# Side-chain replacements in a minibinder against thiamine-phosphate synthase

The target is thiamine-phosphate synthase from Aeromicrobium: MSGVPDLRLYLVTDPSFGADLRRVVVPAVEGGVTCVQVRDKQATPAEVEAQVKLLRDALVGSGVPVLANDHVVPGADGVHGGRADAHPTVLRSAAGPDAVVGWSVDTLAQLDDASALAACTYLAVSPVHDTPTKHDTAPAFGLAGVASVTARVGGRLPVVGIGGLDETTAGPAVRAGLDGVAVVRAVGADPDPRAAAARLRRVVDVALAARREDVSA

The starting binder has 68 residues: MNRADLLHLPLQEQGETFAREYNKMFGYAVPGTEEFRALSPEDRAIAQAFYDMVVRNGIRYQRRLARQ

The predicted pose of the binder on its target:
């Protein structure tokens, strides 16, 4: 599971998905989710490890990696942290050279940390848009902020976005420079996560294709 | 912890320094401490396994960096 994962449609789990994460995650992957992060701020390390194992077993053969939030978890394909968490070099050291290491970017100054970027597999711009369920921990980047981050990164790492992304906002965000979108409730709160994932994946794929055609010549 | 200070140590000691940091960070007792010795045998095995994983991974990472 080394290398750069497919980040086009990235599902972050939430305890609201229910006790058996498979009921949301499996249909979502069938619909087009390409990467999964297990996130539960109130779970113990053992509980997160059990959730990761459950999903990896259920997703065998799909090629979809399962990451853990904030902490390196045995059996996970990788880890995702933010500015308030362990530094990416620490996460890389604990997870190993073949693991996926993601880092949330909530301020442009983080992009000045060359050792952090060298330890990462991907970056996540957070938040792209304000959301009604997220308390303001950082101002939203907006599309202009997304373009600023992706220009600064200069293709060195893939960049995804999270925060306020859904079927209507994902296309413009991808055109602004994102390589994928991460969601929680846009897929996980839908009564049909498979169909929700499929609709969102189509929006992302169309926007990526349009962007590639604009670059050709 | 100062990463530059770690680079002068043998790879095993670099890995163990990260593992002690990570066991503390994730709420596991650090092998060799009184807290660790007070655990049940089962809980000691869990903390030790996490420690060993982090040591192994840290050494592998440092070896990759050295080959650059």
């Amino acid at each position: 599971m080394s290398g750069v994962p497919d980040l086009r449609l990235y599902l972050v789990t939430d305890p609201s998905f229910g006790a058996d994460l498979r009921r949301v995650v499996v249909p979502a992957v069938e619909g087009g989710v390409t990467c999964v992060q297990v996130r539960d701020k109130q779970a113990t390390p053992a509980e997160v490890e059990a959730q990761v194992k459950l999903l990896r077993d259920a997703l065998v053969g799909s090629g979809v990696p399962v990451l853990a939030n904030d902490h390196v978890v045995p059996g996970a394909d990788g880890v995702h942290g933010g500015r308030a968490d362990a530094h990416p070099t620490v996460l890389r050291s604990a997870a190993g050279p073949d693991a996926v290491v993601g880092w949330s970017v909530d301020t442009l100054a983080q992009l000045d940390d060359a050792s952090a970027l060298a330890a990462c597999t991907y970056l996540a711009v957070s938040p792209v848009h304000d959301t009604p369920t997220k308390h303001d921990t950082a101002p939203a980047f907006g599309l202009a902020g997304v373009a600023s981050v992706t220009a600064r990164v200069g293709g060195r790492l893939p960049v995804v976005g999270i925060g306020g992304l859904d079927e209507t906002t994902a296309g413009p965000a991808v055109r602004a420079g994102l390589d994928g979108v991460a969601v929680v409730r846009a897929v996980g709160a839908d009564p049909d996560p498979r169909a929700a994932a499929a609709r969102l994946r189509r929006v992302v794929d169309v926007a990526l294709a349009a962007r590639r055609e604009d670059v050709s010549a | 912890m100062n990463r530059a200070d770690l680079l002068h140590l043998p790879l095993q000691e670099q890995g163990e320094t990260f593992a002690r940091e990570y066991n503390k960070m994730f709420g596991y007792a650090v092998p060799g401490t009184e807290e660790f010795r007070a655990l049940s045998p089962e809980d000691r095995a869990i903390a030790q396994a996490f420690y060993d994983m982090v040591v192994r991974n840290g050494i592998r990472y440092q070896r990759r960096l050295a080959r650059q």

The site combines a helical stretch of the target, including V90 and R92 through A95, with loops that carry H71, V72, P74 and G96 through D98. The binder meets it mainly with helix 4, from F50 to R64, while Y22 and F26 reach in from helix 2. Every structure and binding outcome here is computed, with nothing measured. Each design is compared with the parent sequence, meaning the best one up to that point.

Design 1. Y61→K replaces a helix 4 tyrosine that rests against target R92 and S93. Scoring against the target places the variant below the parent sequence in predicted binding, so Y61 stays. The model cannot place this binder reliably, which leaves the lysine's contacts unknown. A broad ring plausibly covers this patch better than a flexible chain, and a positive charge may be unwelcome beside target R92.

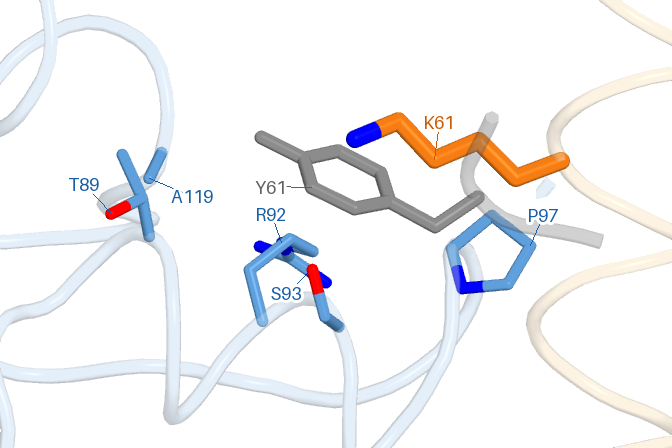
Y61→K, with the old side chain in gray, the new one in orange, and target residues including R92, S93 and P97 in blue. Throughout, dashed lines are the polar contacts of just the one model drawn; some don't hold up in repeat predictions, and the text doesn't count them.

Design 2. M53→Y changes a helix 4 residue that lies against target P74. The sequence containing it is predicted to bind more loosely, and M53 is retained. No dependable pose emerges. Methionine can bend to follow a surface, so one possibility is that the larger, rigid ring does not fit beside this target loop.

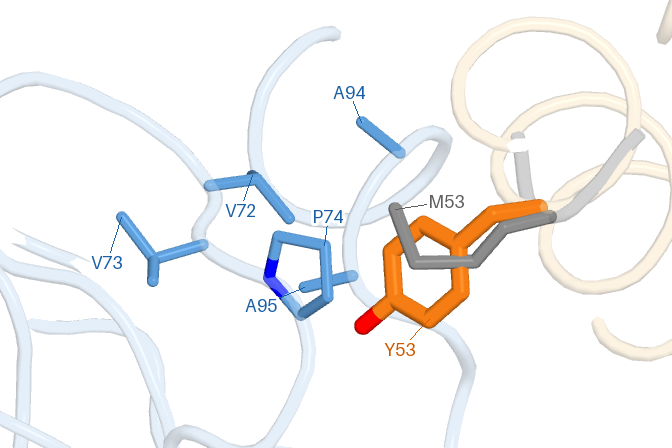
M53→Y laid onto the parent's pose, near target V72, P74, A94 and A95.

Design 3. N57→I replaces a helix 4 asparagine that hydrogen-bonds to the backbone of target A94 and nestles against A94, A95 and G96. With isoleucine installed, the design is expected to prove an inferior binder, and it is set aside. Its placement is uncertain, but the chemistry suggests a reason: an amide can satisfy exposed backbone groups, whereas a hydrocarbon of similar size cannot.

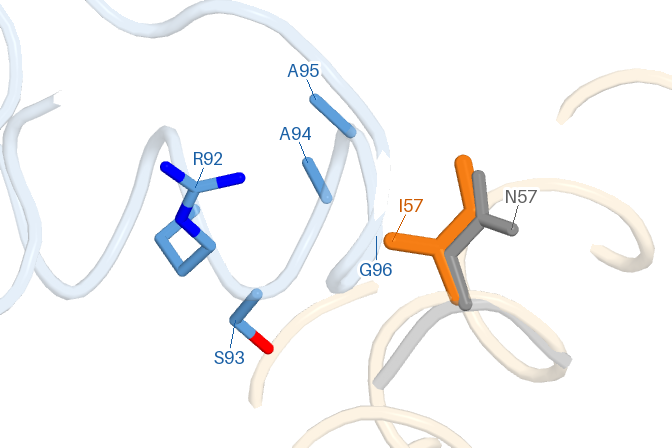
N57→I superimposed on the parent's pose, beside target R92 through G96.

Design 4. I46→R alters a helix 4 position that has no consistent contact with the target. Benchmarked against the parent sequence, the variant ranks far higher for predicted binding and becomes the new parent. R46 touches target A46 and forms a salt bridge with target E49. Helix 2 gains contacts as well: binder F18 meets target V90 and A94, and binder Y22 hydrogen-bonds to the backbone of target V72. The long, charged side chain probably supplies an extra anchor that helps seat both helices.

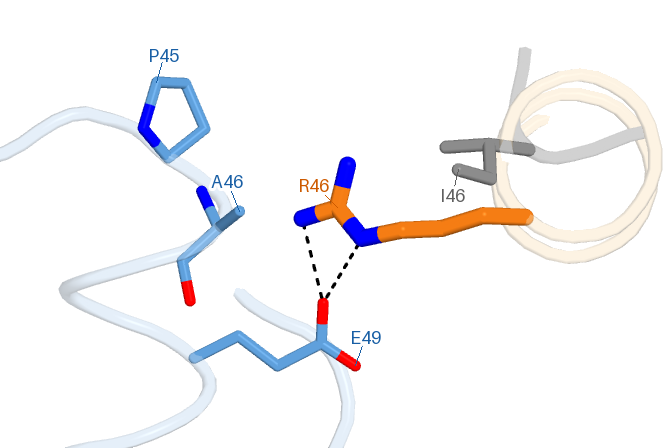
I46→R with target P45, A46 and E49.

Design 5. Y28→S replaces a binder loop tyrosine that leans on target P45. Scoring places its predicted binding far below that of the parent sequence, which is kept. The variant has no trustworthy pose to inspect. Proline offers a nonpolar ring to pack against, and serine may be too small and polar to make use of it.

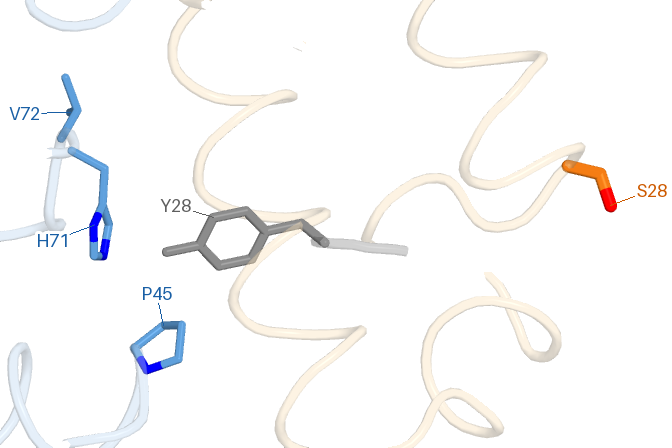
Y28→S laid onto the parent's pose, with target P45, H71 and V72.

Design 6. F26→A removes a helix 2 ring that contacts target H71 and A86. The sequence containing it is predicted to bind more tightly, so A26 is carried forward with R46. The alanine still touches H71, while neighboring binder M25 now lies against target A86 and gains a backbone hydrogen bond to H71. The phenylalanine may have been holding the helix away from the surface. A residue can make contacts and still be too large for its place.

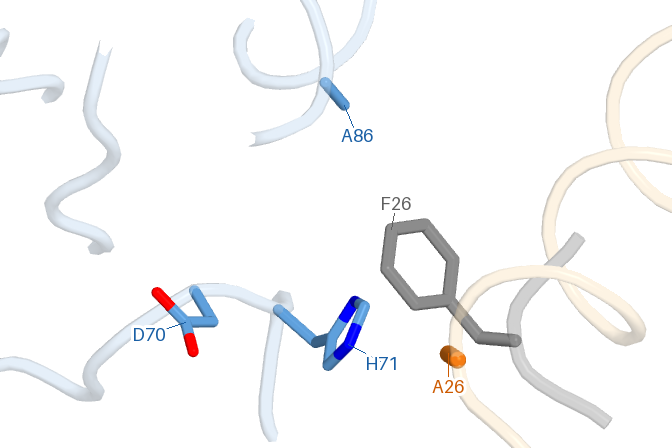
F26→A beside target D70, H71 and A86.

Design 7. F18→N, R46→F and R60→Q come together. In the parent, F18 covers target V90, S93 and A94, R46 touches target A46 and pairs with E49, and R60 lies on target P97 and pairs with D98. With these installed, the binder is expected to prove far inferior, and none is kept. N18 only grazes S93, F46 rests on target P45 and E49, and Q60 stays on P97. Both salt bridges disappear, as does the hydrogen bond from binder M25 to target H71. Lost nonpolar packing and lost charge pairing could both matter, but their shares cannot be separated.

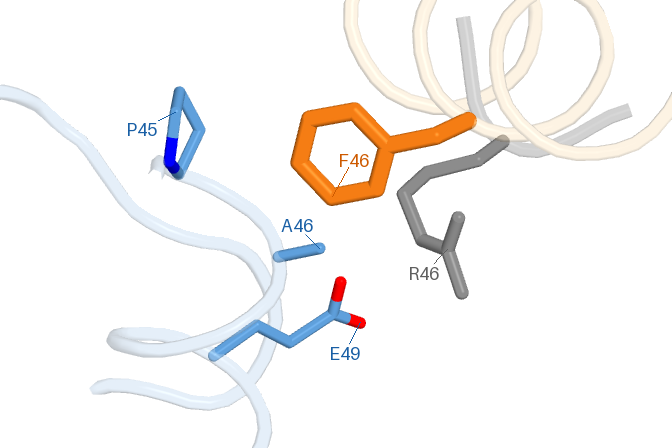
R46→F, one of this design's replacements, with target P45, A46 and E49.

Design 8. This design combines R3→S, F18→S and N57→T. R3, in helix 1, has no stable target partner, F18 sits on target V90, S93 and A94, and N57 hydrogen-bonds to the target backbone at A94 and A95. Benchmarked against the parent sequence, the variant ranks far lower for predicted binding and is dropped. Its pose is unresolved. Serine lacks the ring's nonpolar surface, and threonine may be too short to reproduce the amide's bonds, though no single replacement can be blamed.

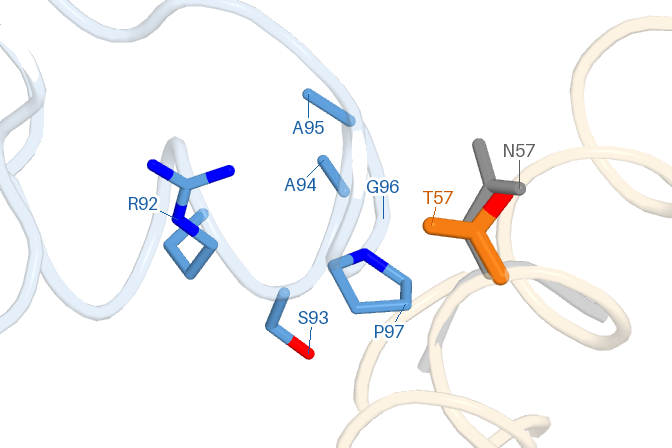
N57→T superimposed on the parent's pose, near target A94, A95, G96 and P97.

Design 9. R60→Y replaces the helix 4 arginine that lies along target P97 and forms a salt bridge with D98. Scoring puts the variant far below the parent sequence in predicted binding, so R60 remains. The tyrosine keeps the P97 contact without the bridge. Elsewhere, binder F50 gains target V72, but binder M25 loses its hydrogen bond to target H71, and binder R46 and M53 lose their packing against target A46 and P74, respectively. Such scattered changes suggest that the bulky ring shifts how the whole binder sits.

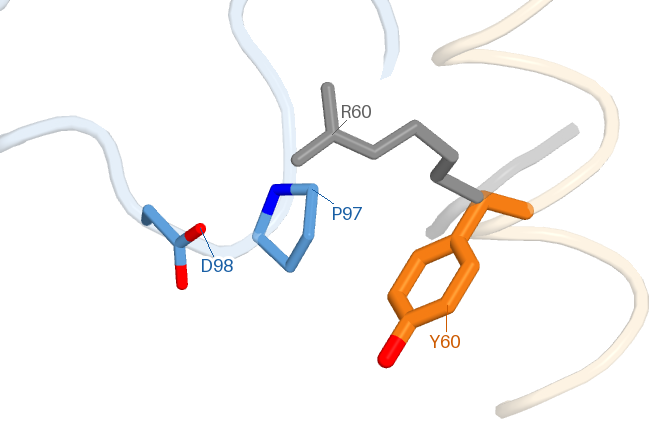
R60→Y with target P97 and D98.

Design 10. R3→L, M53→L and R64→E are made at once. R3 has no lasting target contact, M53 touches target P74, and R64 meets target P97 and pairs with D98. The sequence containing them is predicted to bind with about unchanged tightness, and the parent stands. L3 reaches target T89 and V90, L53 keeps P74, and binder F50 picks up target V72. E64 stays on P97 but loses the salt bridge. From this design alone, the effects could either be small or cancel one another.

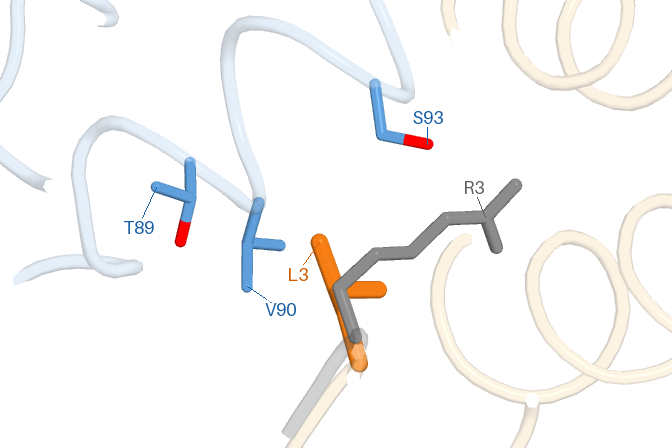
R3→L beside target T89, V90 and S93.

Design 11. R64→E now appears alone, reversing the charge of a helix 4 residue that contacts target P97 and D98. With it installed, the design should prove a roughly equivalent binder, according to the prediction, and R64 is retained. The glutamate still touches P97, but the bridge to D98 is gone. That bridge apparently contributes little, as is common for charge pairs that water can easily reach.

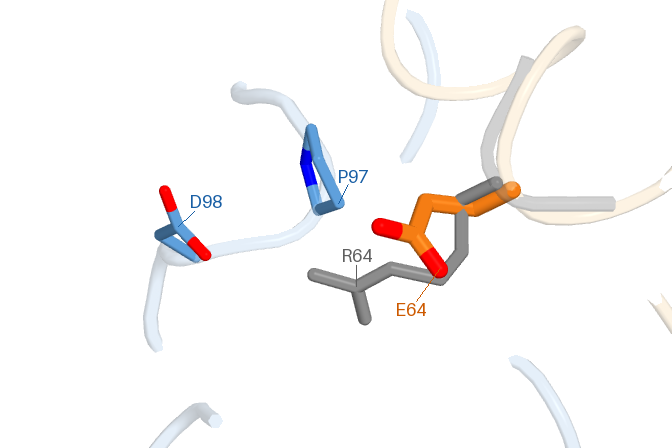
R64→E near target P97 and D98.

Design 12. R60→L replaces the other arginine that rests on target P97 and pairs with D98. Benchmarked against the parent sequence, the variant ranks about equally for predicted binding and is not adopted. Leucine preserves the P97 contact and gives up the salt bridge. This helps interpret design 9: since both replacements remove the bridge, the tyrosine's penalty more likely comes from its size or shape.

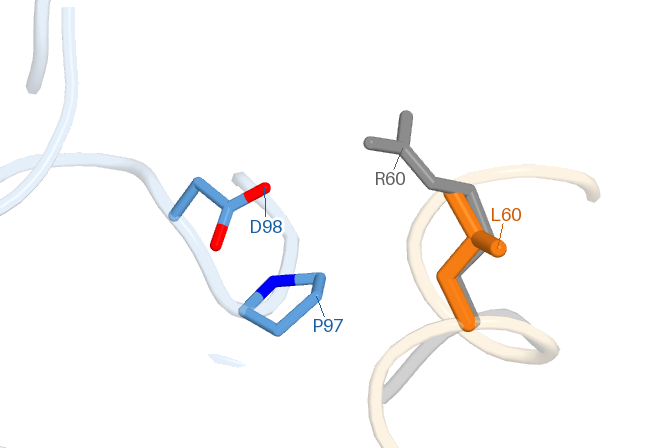
R60→L alongside target P97 and D98.

Design 13. M53→L is made by itself, at the position facing target P74. Scoring places it about level with the parent sequence in predicted binding, so M53 stays. Leucine maintains the P74 contact, and binder F50 again reaches target V72. Taken with design 2, this suggests that the position accepts a medium-sized aliphatic side chain more readily than a large aromatic one.

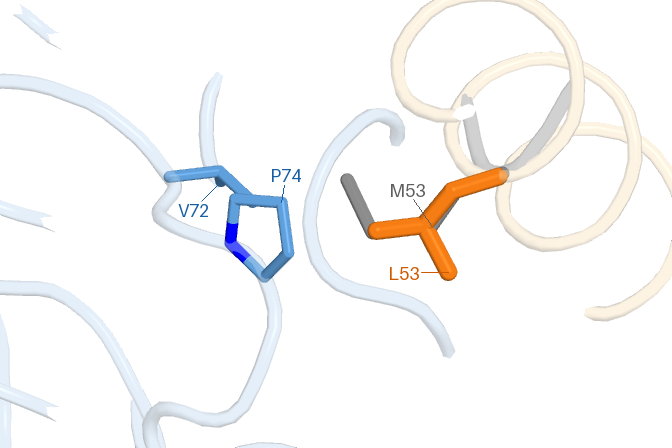
M53→L with target V72 and P74.

Design 14. R3→L, Y28→V and G58→H are combined. In the parent, R3 makes no regular target contact, Y28 touches target P45 and hydrogen-bonds to E49, and G58, in helix 4, shares a backbone-to-backbone hydrogen bond with target S93. The sequence containing all three is predicted to bind more tightly and becomes the parent. L3 lies against target T89 and V90, V28 keeps P45 without the bond to E49, and H58 retains the backbone bond while adding another hydrogen bond to S93. Binder M53 gains target V72, and binder M25 loses its bond to target H71. The added contacts plausibly outweigh the losses, but no replacement can take the credit alone, and L3 also appears in design 10 without a net gain.

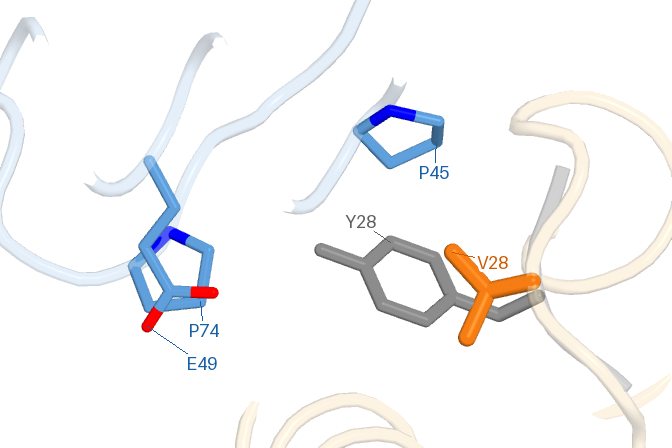
Y28→V, one of this design's replacements, with target P45, E49 and P74.

Design 15. V54→G removes a helix 4 side chain that sits against target A94. With glycine installed, the design is expected to prove an inferior binder, so V54 is kept. G54 merely brushes target S93. The replacement probably leaves a gap over A94, and glycine's flexibility may also destabilize the helix.

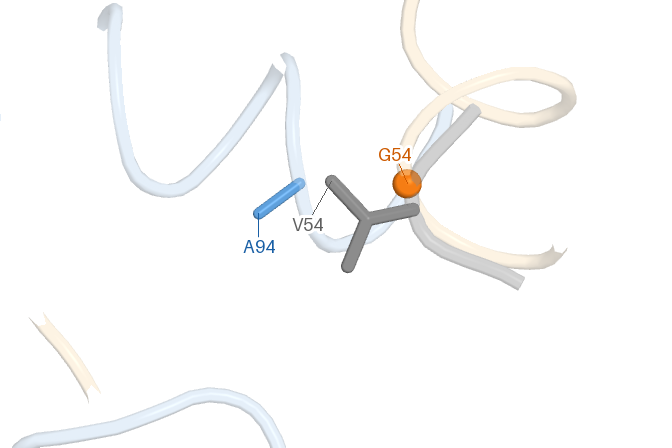
V54→G next to target A94.

The best sequence overall is that of design 14: MNLADLLHLPLQEQGETFAREYNKMAGVAVPGTEEFRALSPEDRARAQAFYDMVVRNHIRYQRRLARQ

It carries R3→L, F26→A, Y28→V, I46→R and G58→H. Its interface is modelled with confidence, and it ranks far above the starting binder in predicted binding.

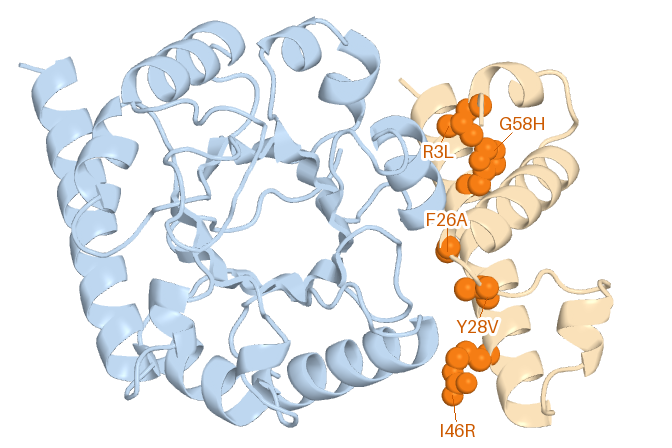
The whole final complex, with the target in pale blue, the binder in pale orange, and side chains that differ from the start as orange spheres.

The predictions favor a binder that covers the target helix around V90 to A94 with nonpolar surface and satisfies its exposed backbone. On binder helix 4, that means valine at 54, a hydrogen-bonding asparagine at 57 and an aromatic ring at 61. Binder F18 and Y22 cover the same patch, although F18 is changed only alongside other residues and Y22 is never varied. Toward target P74, methionine or leucine suits binder position 53, beside F50.

Around this core, the predictions favor a small residue at binder position 26 and arginine at 46, near target A46 and E49, although its salt bridge is not among the final model's contacts. Position 28 seems to need enough nonpolar surface to meet target P45, with V28 supported only as a set with L3 and H58. Either salt bridge to target D98 can be given up individually at little predicted cost. The replacements to avoid, on these predictions, are tyrosine at 53 or 60, serine at 28, glycine at 54, isoleucine at 57 and lysine at 61.